# Side-chain replacements in a minibinder against a TerB family protein

The target was a TerB family tellurite resistance protein from a Pseudomonadales bacterium, or possibly one domain of it. Its binding site was largely helical, with hydrophobic and charged side chains bordered by loops.

Target sequence: MDFEQFFNIYIKPRSSGQLNRDGIEFRYTAASILIACSKADLDEHPEELKMIRQILADTFGVPDGVSDRLLEVGETASDDEYLKQITTFVNNQFSHEDKQFLLEKLWMVALADNKIDKLEEDFIRQVAEKINLGSMDIISARSAAENQFR

Starting binder, 93 residues in three helices: MSKAEKVLRIVEVFLKMSSAKASRLLEEAEARGASPEYIRALRKLLEAIRRAERYIESYRRSSGREERLKYLKYIARAMASVVERIDIVDELS

Here is the predicted structure of the unmutated complex.
């Protein structure tokens, strides 16, 4: 199941039309992007990964098989292809304002514990480019995310 | 950064946003004299959110695999409760 099929079945709100910016749609898309870029961590044990999968399923209300795919993306060679599916979907389905809001969510996650690293920052900038946002969009979204933690 | 920590950052953002929204709704509901049932549901949701946040904090202080796994289990149960409480609030709204 590609990202668009999953999004339309499990994430999109019950009513058709505009995306709900306060809803699961933006959080799930941001989480998918961030997890897709994660490098494998060989120190994590299967029981810990099982609990993390359950936390994702509970938080997003998605089937266990879907949460498995989210966690497996960083462990296989297909991370670039999944990220392309997501960014293509965003370019086709998100308005410019929705893309700016998505970028704000990505910054919020990266800033959540006040420990941003350069690799996360560079990745967020690369995602912004792939969804056709410019430098001013990146600056504004980061500023908006920082204001959420005040 | 481990996948566990990255997922917990995502969960923390969800909890922070849910807390801000629930707090705003509670303030508005109290000001307009909304039903006691709705006000109670919002307060229970805020309590569930705070509990989940405390377990995430405990996970970060934990030492060793057994303690990390314990708090991950607590976080999972807490998040199921938070989401259930959000659904209750949405039904009453």

All structures were computed, and every effect on binding was judged from a prediction of the interface, with nothing measured. Each round began from the best design so far, called the baseline.

## Round 1: Arg65→His and Leu72→Gln

Both replacements lay in binder helix 3. Arg65 had hydrogen-bonded to target His45, and Leu72 had rested against target Glu48 and Met51.

Predicted binding strength was far lower than for the baseline, which was retained. The variant could not be placed reliably on the target, so no contacts explained the drop. Glutamine may have been too polar beside target Met51, but neither replacement was tested alone.

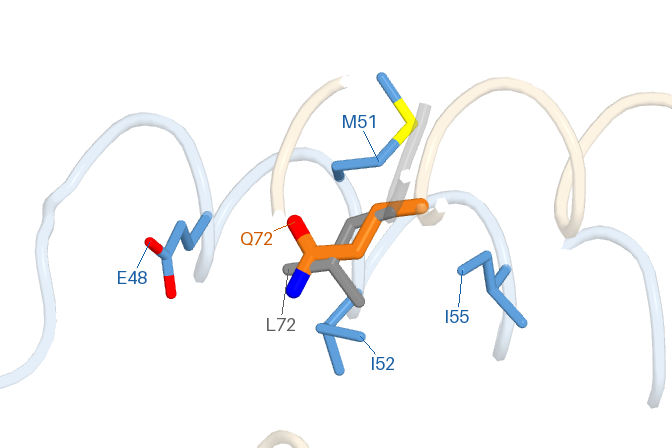
Leu72→Gln near target Glu48, Met51, Ile52 and Ile55, with the old side chain gray, the new one orange and target residues blue. Only one of the repeated predictions is pictured each time, with dashes for its possible hydrogen bonds; the text counts only contacts that most of the models share.

## Round 2: Lys6→Ile and Ile10→Phe

In binder helix 1, Lys6 had formed a salt bridge with target Glu120, and Ile10 had touched target Val109.

The pair was predicted to make a much tighter binder and entered the baseline. Ile6 settled against target Ala36, Cys37 and Ala40, while Phe10 reached Ser32, Ile33 and Ala36 as well as Val109. Binder Asp87 also gained a salt bridge to target Arg14. The target's small side chains probably left room for hydrophobic bulk, though the credit could not be divided between the replacements.

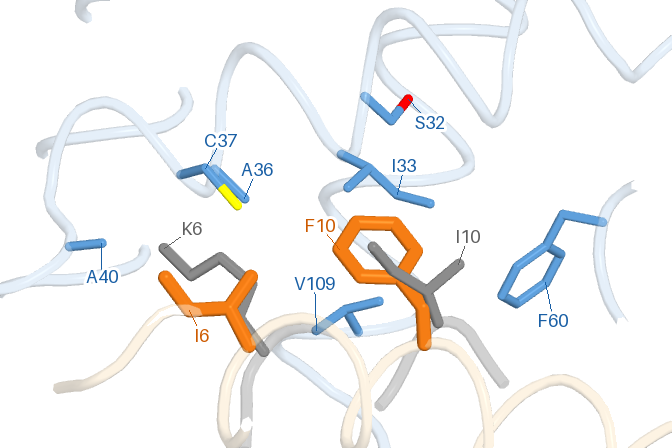
Ile10→Phe and Lys6→Ile among target Ser32, Ile33, Ala36, Cys37, Ala40, Phe60 and Val109.

## Round 3: Lys73→Glu and Ala80→Met

On binder helix 3, Lys73 had leaned on target Met51, while Ala80 had no consistent partner.

Following these replacements, the target was expected to be bound less well, and neither was kept. Glu73 still touched target Met51, and Met80 reached target Asp58. The added contact did not explain the decline; reversing a positive charge near an acidic target helix may have been the cost.

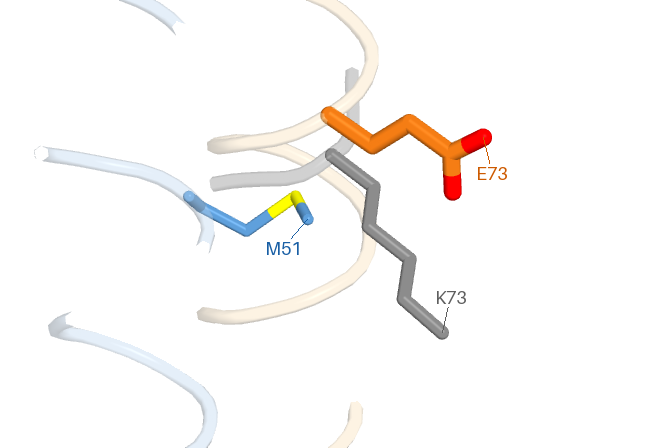
Lys73→Glu beside target Met51.

## Round 4: Arg9→Ile and Met17→Ile

In binder helix 1, Arg9 had touched target Val109 and paired with Glu120. Binder Met17 had lain against target Met108 and Gln148.

Placed in the baseline, the pair was computed to be strongly unfavorable to binding and was dropped. Ile9 retained target Val109 without the salt bridge, and Ile17 met target Glu25 and Phe101 instead of its former partners. Binder Val13 also lost target Met108. Short, branched side chains probably could not reproduce the reach of the originals or the charge of arginine.

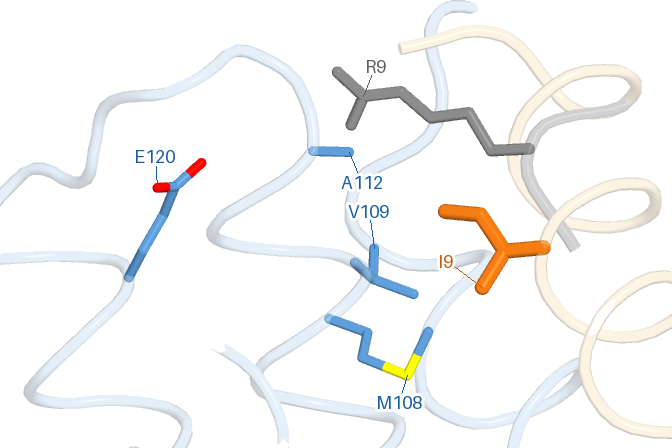
Arg9→Ile with target Met108, Val109, Ala112 and Glu120.

## Round 5: Leu45→His and Leu69→Val

Leu45, in binder helix 2, had only grazed target Leu19. Leu69, in helix 3, had contacted target Glu47.

Modelled binding strength was higher than for the baseline, and both replacements were carried forward. The binder's new His45 sat more fully against target Leu19, and Val69 touched both Glu47 and Glu48 of the target. Binder Ser2 gained a hydrogen bond to target Glu44. A closer fit at either replaced position could have accounted for the gain.

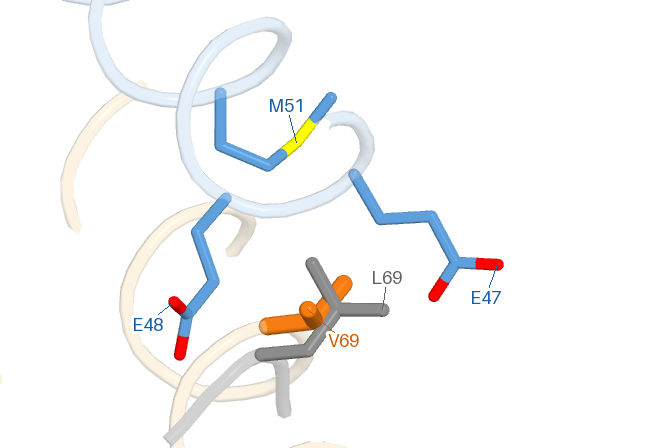
Leu69→Val alongside target Glu47, Glu48 and Met51.

## Round 6: Leu25→Gln and Leu72→Phe

Leu25, in binder helix 1, had rested on target loop residues Gln18 and Leu19. Binder Leu72 had adjoined target Glu48 and Met51.

The replacements were predicted to make a much looser binder, so the baseline stood. Gln25 let go of the loop, while Phe72 added target Ile52 and Ile55 to its neighbors. The lost loop contact may have outweighed those additions, or the ring may have been too bulky.

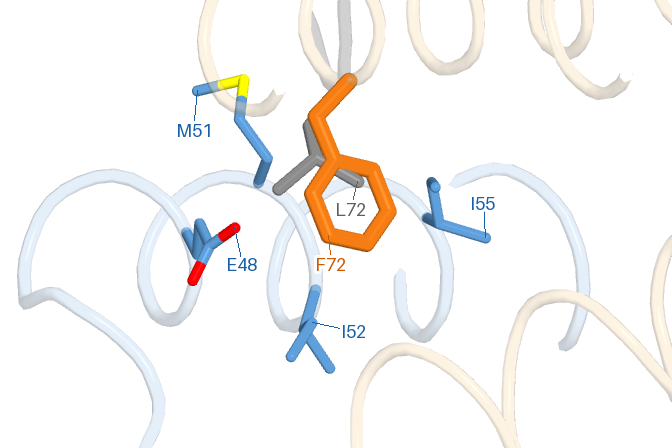
Leu72→Phe with target Glu48, Met51, Ile52 and Ile55.

## Round 7: Met1→His and Arg9→Met

At the binder's N-terminus, Met1 had hydrogen-bonded through its backbone to target Asp41. Binder Arg9 had bonded to the backbone of target Val109 and paired with Glu120.

After these changes, the target was expected to be held more weakly, and both were discarded. His1 preserved a backbone bond to target Asp41. Met9 still touched target Val109 but made neither polar interaction. As in round 4, losing arginine was a plausible cause, though never an isolated one.

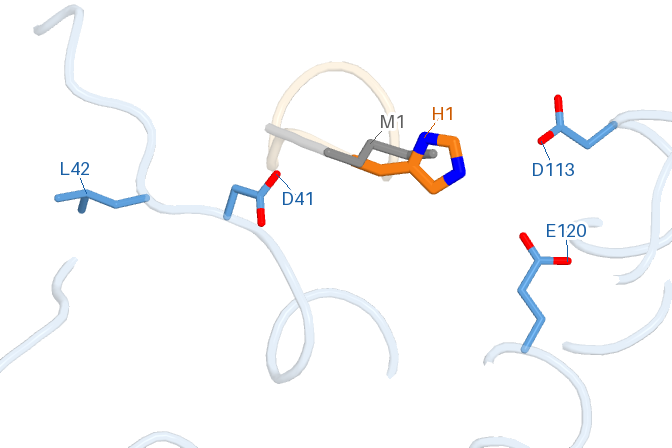
Met1→His with target Asp41, Leu42, Asp113 and Glu120.

## Round 8: Val13→Ser and Lys21→Trp

Along binder helix 1, Val13 had nestled against target Met108 and Val109, while Lys21 had brushed target Gln18 and Leu19.

The combination appeared highly unfavorable to predicted binding and was not adopted. Ser13 scarcely reached target Met108, and Trp21 found no lasting partner. A small hydroxyl side chain probably covered this hydrophobic patch poorly, with no evident compensation from the tryptophan.

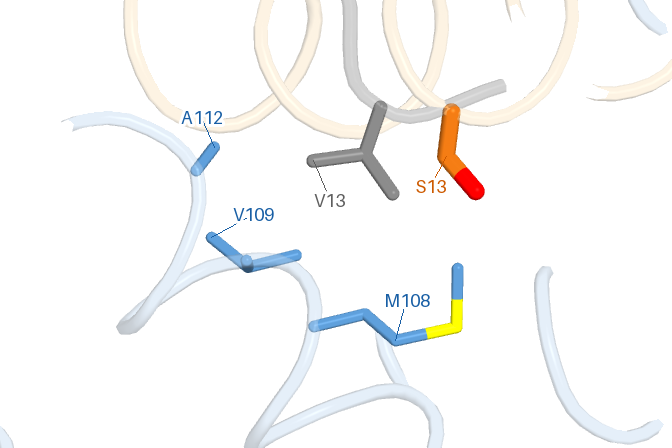
Val13→Ser beside target Met108, Val109 and Ala112.

## Round 9: Asp90→Glu

Late in binder helix 3, Asp90 had touched target Gly17 and hydrogen-bonded to the backbone of target Gln18, Leu19 and Asn20.

Computed binding strength was about level with the baseline, which kept aspartate. Glu90, one methylene longer, made no persistent target contact. The loop hydrogen bonds therefore seemed to contribute little, perhaps because water could satisfy the same groups.

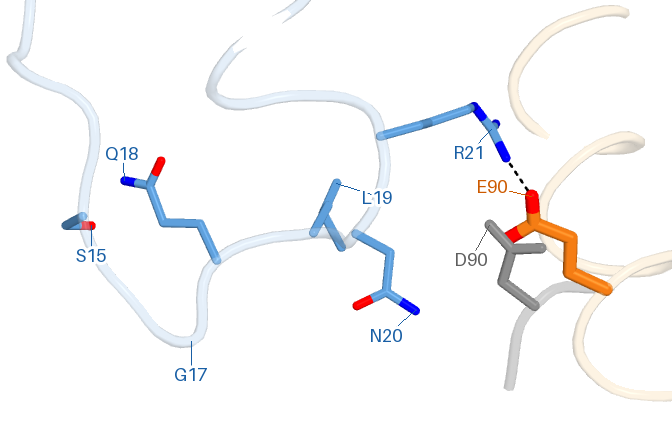
Asp90→Glu near target Gly17, Gln18, Leu19 and Asn20.

## Round 10: Val69→Phe and Lys73→Arg

In binder helix 3, Val69 had contacted target Glu47 and Glu48, and Lys73 had lain along target Met51.

The pair was predicted to loosen binding and was set aside. Phe69 additionally reached target His45, and Arg73 stayed on Met51, but binder Ser2 and Ala4 lost hydrogen bonds to target Glu44. The extra bulk may have disturbed the seating of the binder's N-terminus.

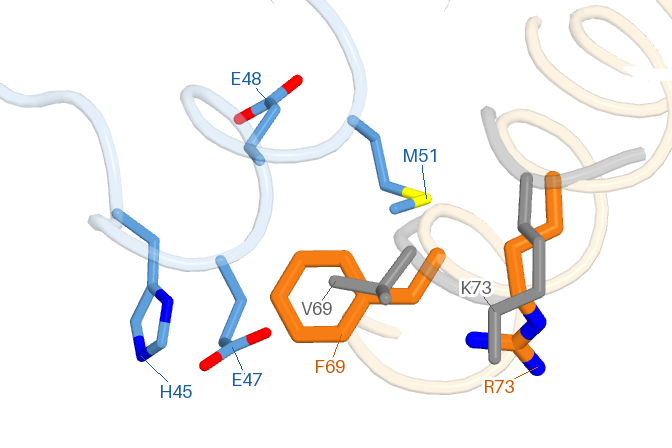
Val69→Phe and Lys73→Arg with target His45, Glu47, Glu48 and Met51.

## Round 11: Val11→Phe and Asp90→Arg

Val11, in binder helix 1, had touched target Phe60. Binder Asp90 had engaged the target loop from Gly17 to Asn20.

Following these replacements, the target was predicted to be bound far worse, and the baseline remained. No dependable arrangement of the complex emerged. Phe11 might have crowded target Phe60, or Arg90 might have been repelled by target Arg14. Given round 9, losing the loop bonds alone seemed an insufficient explanation.

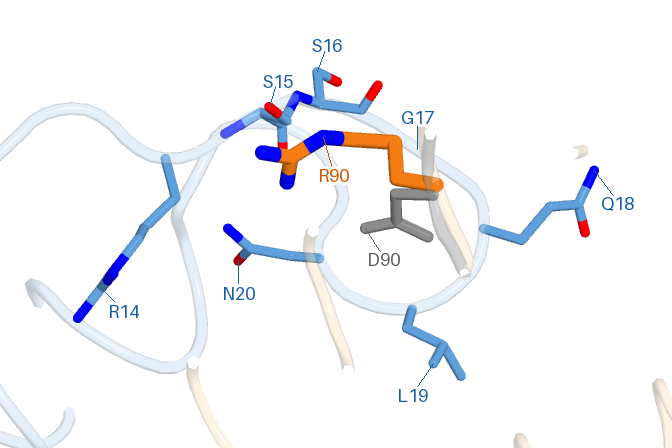
Asp90→Arg, overlaid on the earlier design's pose, with target Arg14 through Asn20.

## Round 12: Val83→Leu and Asp90→Gln

On binder helix 3, Val83 had sat against target Thr59, and Asp90 had bonded to the target's loop backbone.

In the model, the pair was unfavorable to binding, and it went no further. Leu83 moved to target Asp58, Gln90 had no stable partner, and the binder shifted, losing the bonds from its Met1 to target Asp41. Since the loop bonds had seemed dispensable, the larger leucine was a reasonable but unconfirmed suspect.

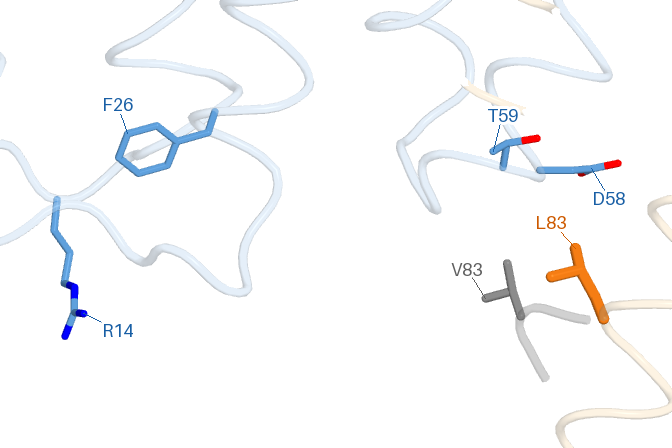
Val83→Leu with target Arg14, Phe26, Asp58 and Thr59.

## Round 13: Lys3→Leu

At the start of binder helix 1, Lys3 had touched target Cys37, Ala40, Glu44 and Leu71. It had also hydrogen-bonded to the target's Leu71 backbone and formed a salt bridge with Glu75.

Lys3→Leu was predicted to make a tighter binder and joined the baseline. Leu3 lay among target Cys37, Ala40, Leu42 and Ile52, preserving its backbone bond to Glu44. Filling this hydrophobic recess was apparently worth more than the lysine's polar contacts.

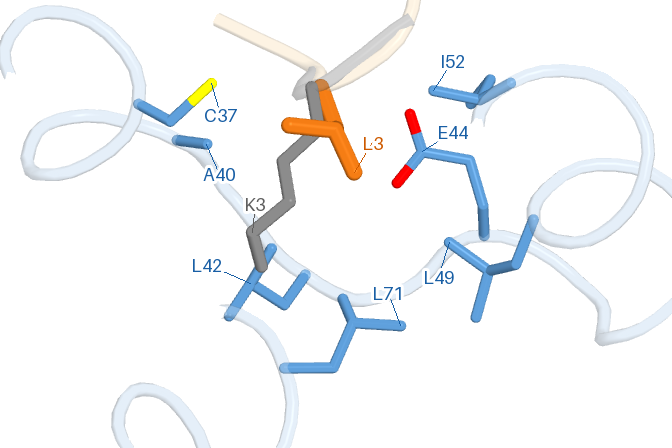
Lys3→Leu among target Cys37, Ala40, Leu42, Glu44, Ile52 and Leu71.

## Round 14: Asp87→Tyr

Asp87, in binder helix 3, had formed a salt bridge with target Arg14.

With tyrosine there, the target was expected to be bound about as well as before, and aspartate stayed. Tyr87 leaned on target Leu19, while binder Leu25 and Ile86 lost their contacts with that residue. The new packing may simply have offset what was given up.

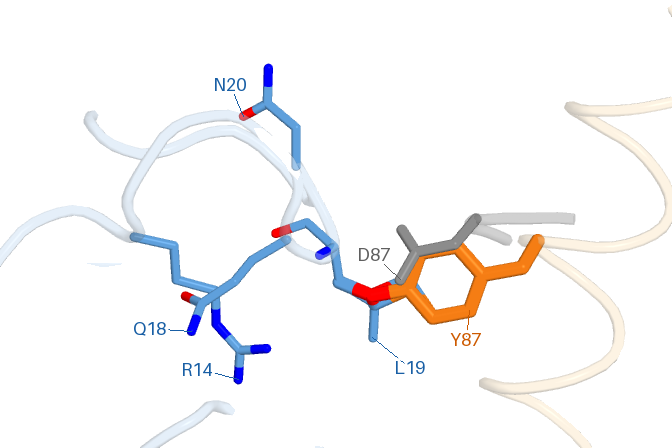
Asp87→Tyr near target Arg14, Gln18, Leu19 and Asn20.

## Round 15: Phe10→Lys

The ring of Phe10, in binder helix 1, had been surrounded by target Ser32, Ile33, Ala36, Phe60 and Val109.

This single replacement was computed to be severely unfavorable to binding, and phenylalanine was retained. The binder's placement became too uncertain to assign contacts. Lysine probably removed the ring's broad packing while bringing a charge into a mostly nonpolar pocket.

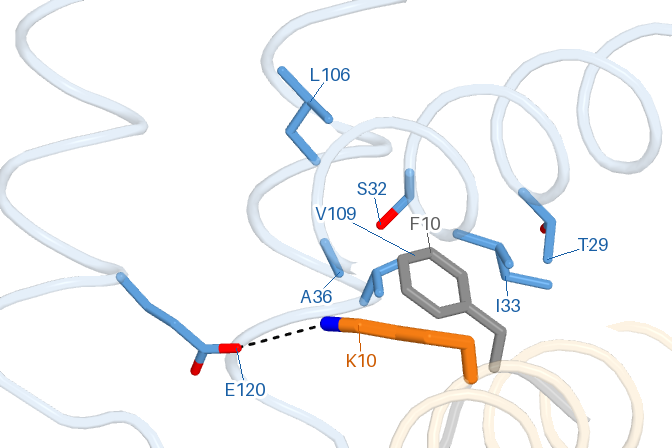
Phe10→Lys with target Ser32, Ile33, Ala36, Leu106 and Val109.

## Round 16: Arg68→Lys

Arg68, in binder helix 3, had lain against target Glu48 and formed a salt bridge with it.

Predicted binding strength roughly matched the baseline, which was left unchanged. Lys68 kept the positive charge but made only glancing contact with target Glu48, suggesting that this salt bridge added little.

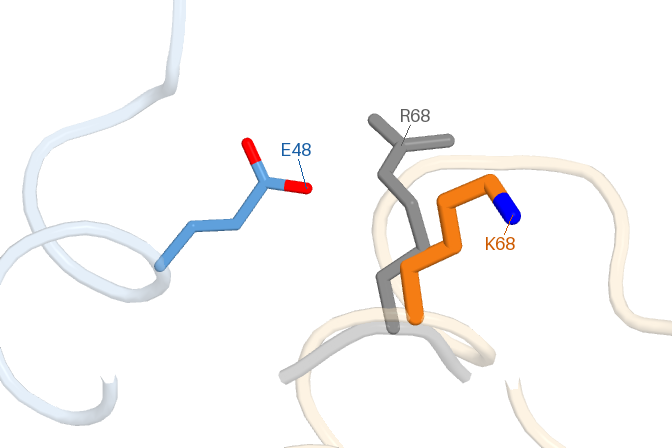
Arg68→Lys beside target Glu48.

## Round 17: Leu72→Arg

One turn further along binder helix 3, Leu72 had covered target Glu48 and Met51.

Leu72→Arg was predicted to make a far looser binder and was rejected. The model gave no trustworthy binding geometry, despite the prospect of pairing with target Glu48. Together with the glutamine and phenylalanine variants, each accompanied by a second change, this suggested a need for a medium-sized aliphatic side chain.

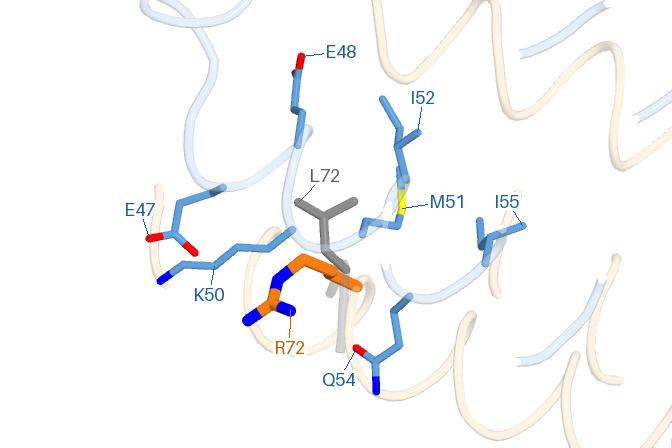
Leu72→Arg with target Glu47, Glu48, Met51, Ile52 and Ile55.

## Round 18: Leu3→Ser and Phe10→Ile

In binder helix 1, Leu3 had occupied the recess by target Cys37 and Leu42, and Phe10 the pocket between target Ile33 and Val109.

Following both replacements, the target was expected to be bound much worse, and neither was kept. The binder shifted, with Ser3 only skimming the target and Ile10 meeting target Leu34 and Phe60. Binder Ile6 lost target Ala36 and Ala40. Shrinking two hydrophobic anchors at once probably unseated the helix.

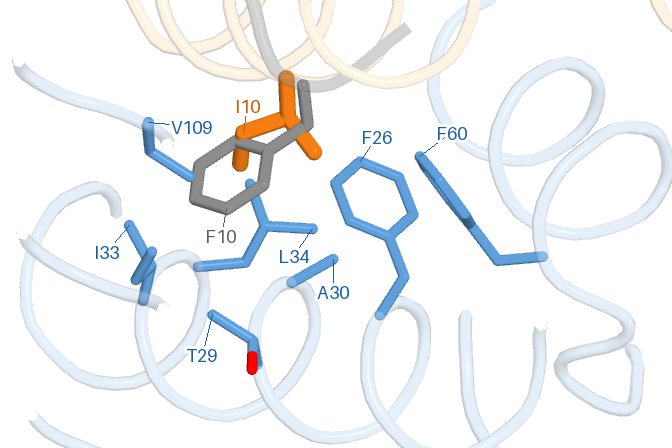
Phe10→Ile among target Ile33, Leu34, Phe60 and Val109.

## The final design

The best design came from round 13 and carried Lys3→Leu, Lys6→Ile, Ile10→Phe, Leu45→His and Leu69→Val. Its interface was modelled with confidence, and its predicted binding was far better than that of the starting binder.

Final sequence: MSLAEIVLRFVEVFLKMSSAKASRLLEEAEARGASPEYIRALRKHLEAIRRAERYIESYRRSSGREERVKYLKYIARAMASVVERIDIVDELS

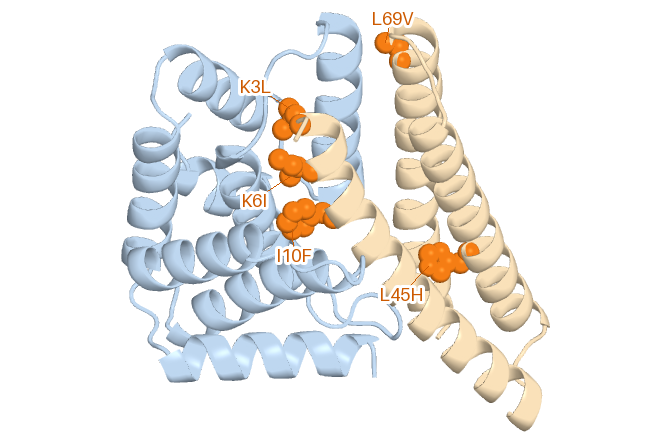
The whole final complex, with the target pale blue, the binder pale orange and side chains that differ from the start as orange spheres.

## What the predictions favored

The predictions favored a hydrophobic face on binder helix 1: leucine at position 3 by target Cys37 and Leu42, isoleucine at 6 over target Ala36 and Ala40, phenylalanine at 10 between target Ile33 and Val109, and valine at 13 on target Met108. Single replacements supported positions 3 and 10. Evidence for 6 and 13 came from pairs, as did the case for keeping binder Arg9 opposite target Glu120 and a flexible methionine at 17.

On binder helix 3, they favored leucine at 72 against target Met51 and, less certainly, a compact valine at 69. The polar contacts of binder Arg68, Asp87 and Asp90 each seemed expendable. The clearest thing to avoid was charge at 10 or 72. Paired replacements also argued against serine at 3 or 13, a negative charge at 73, and added bulk at 11, 69, 72 or 83.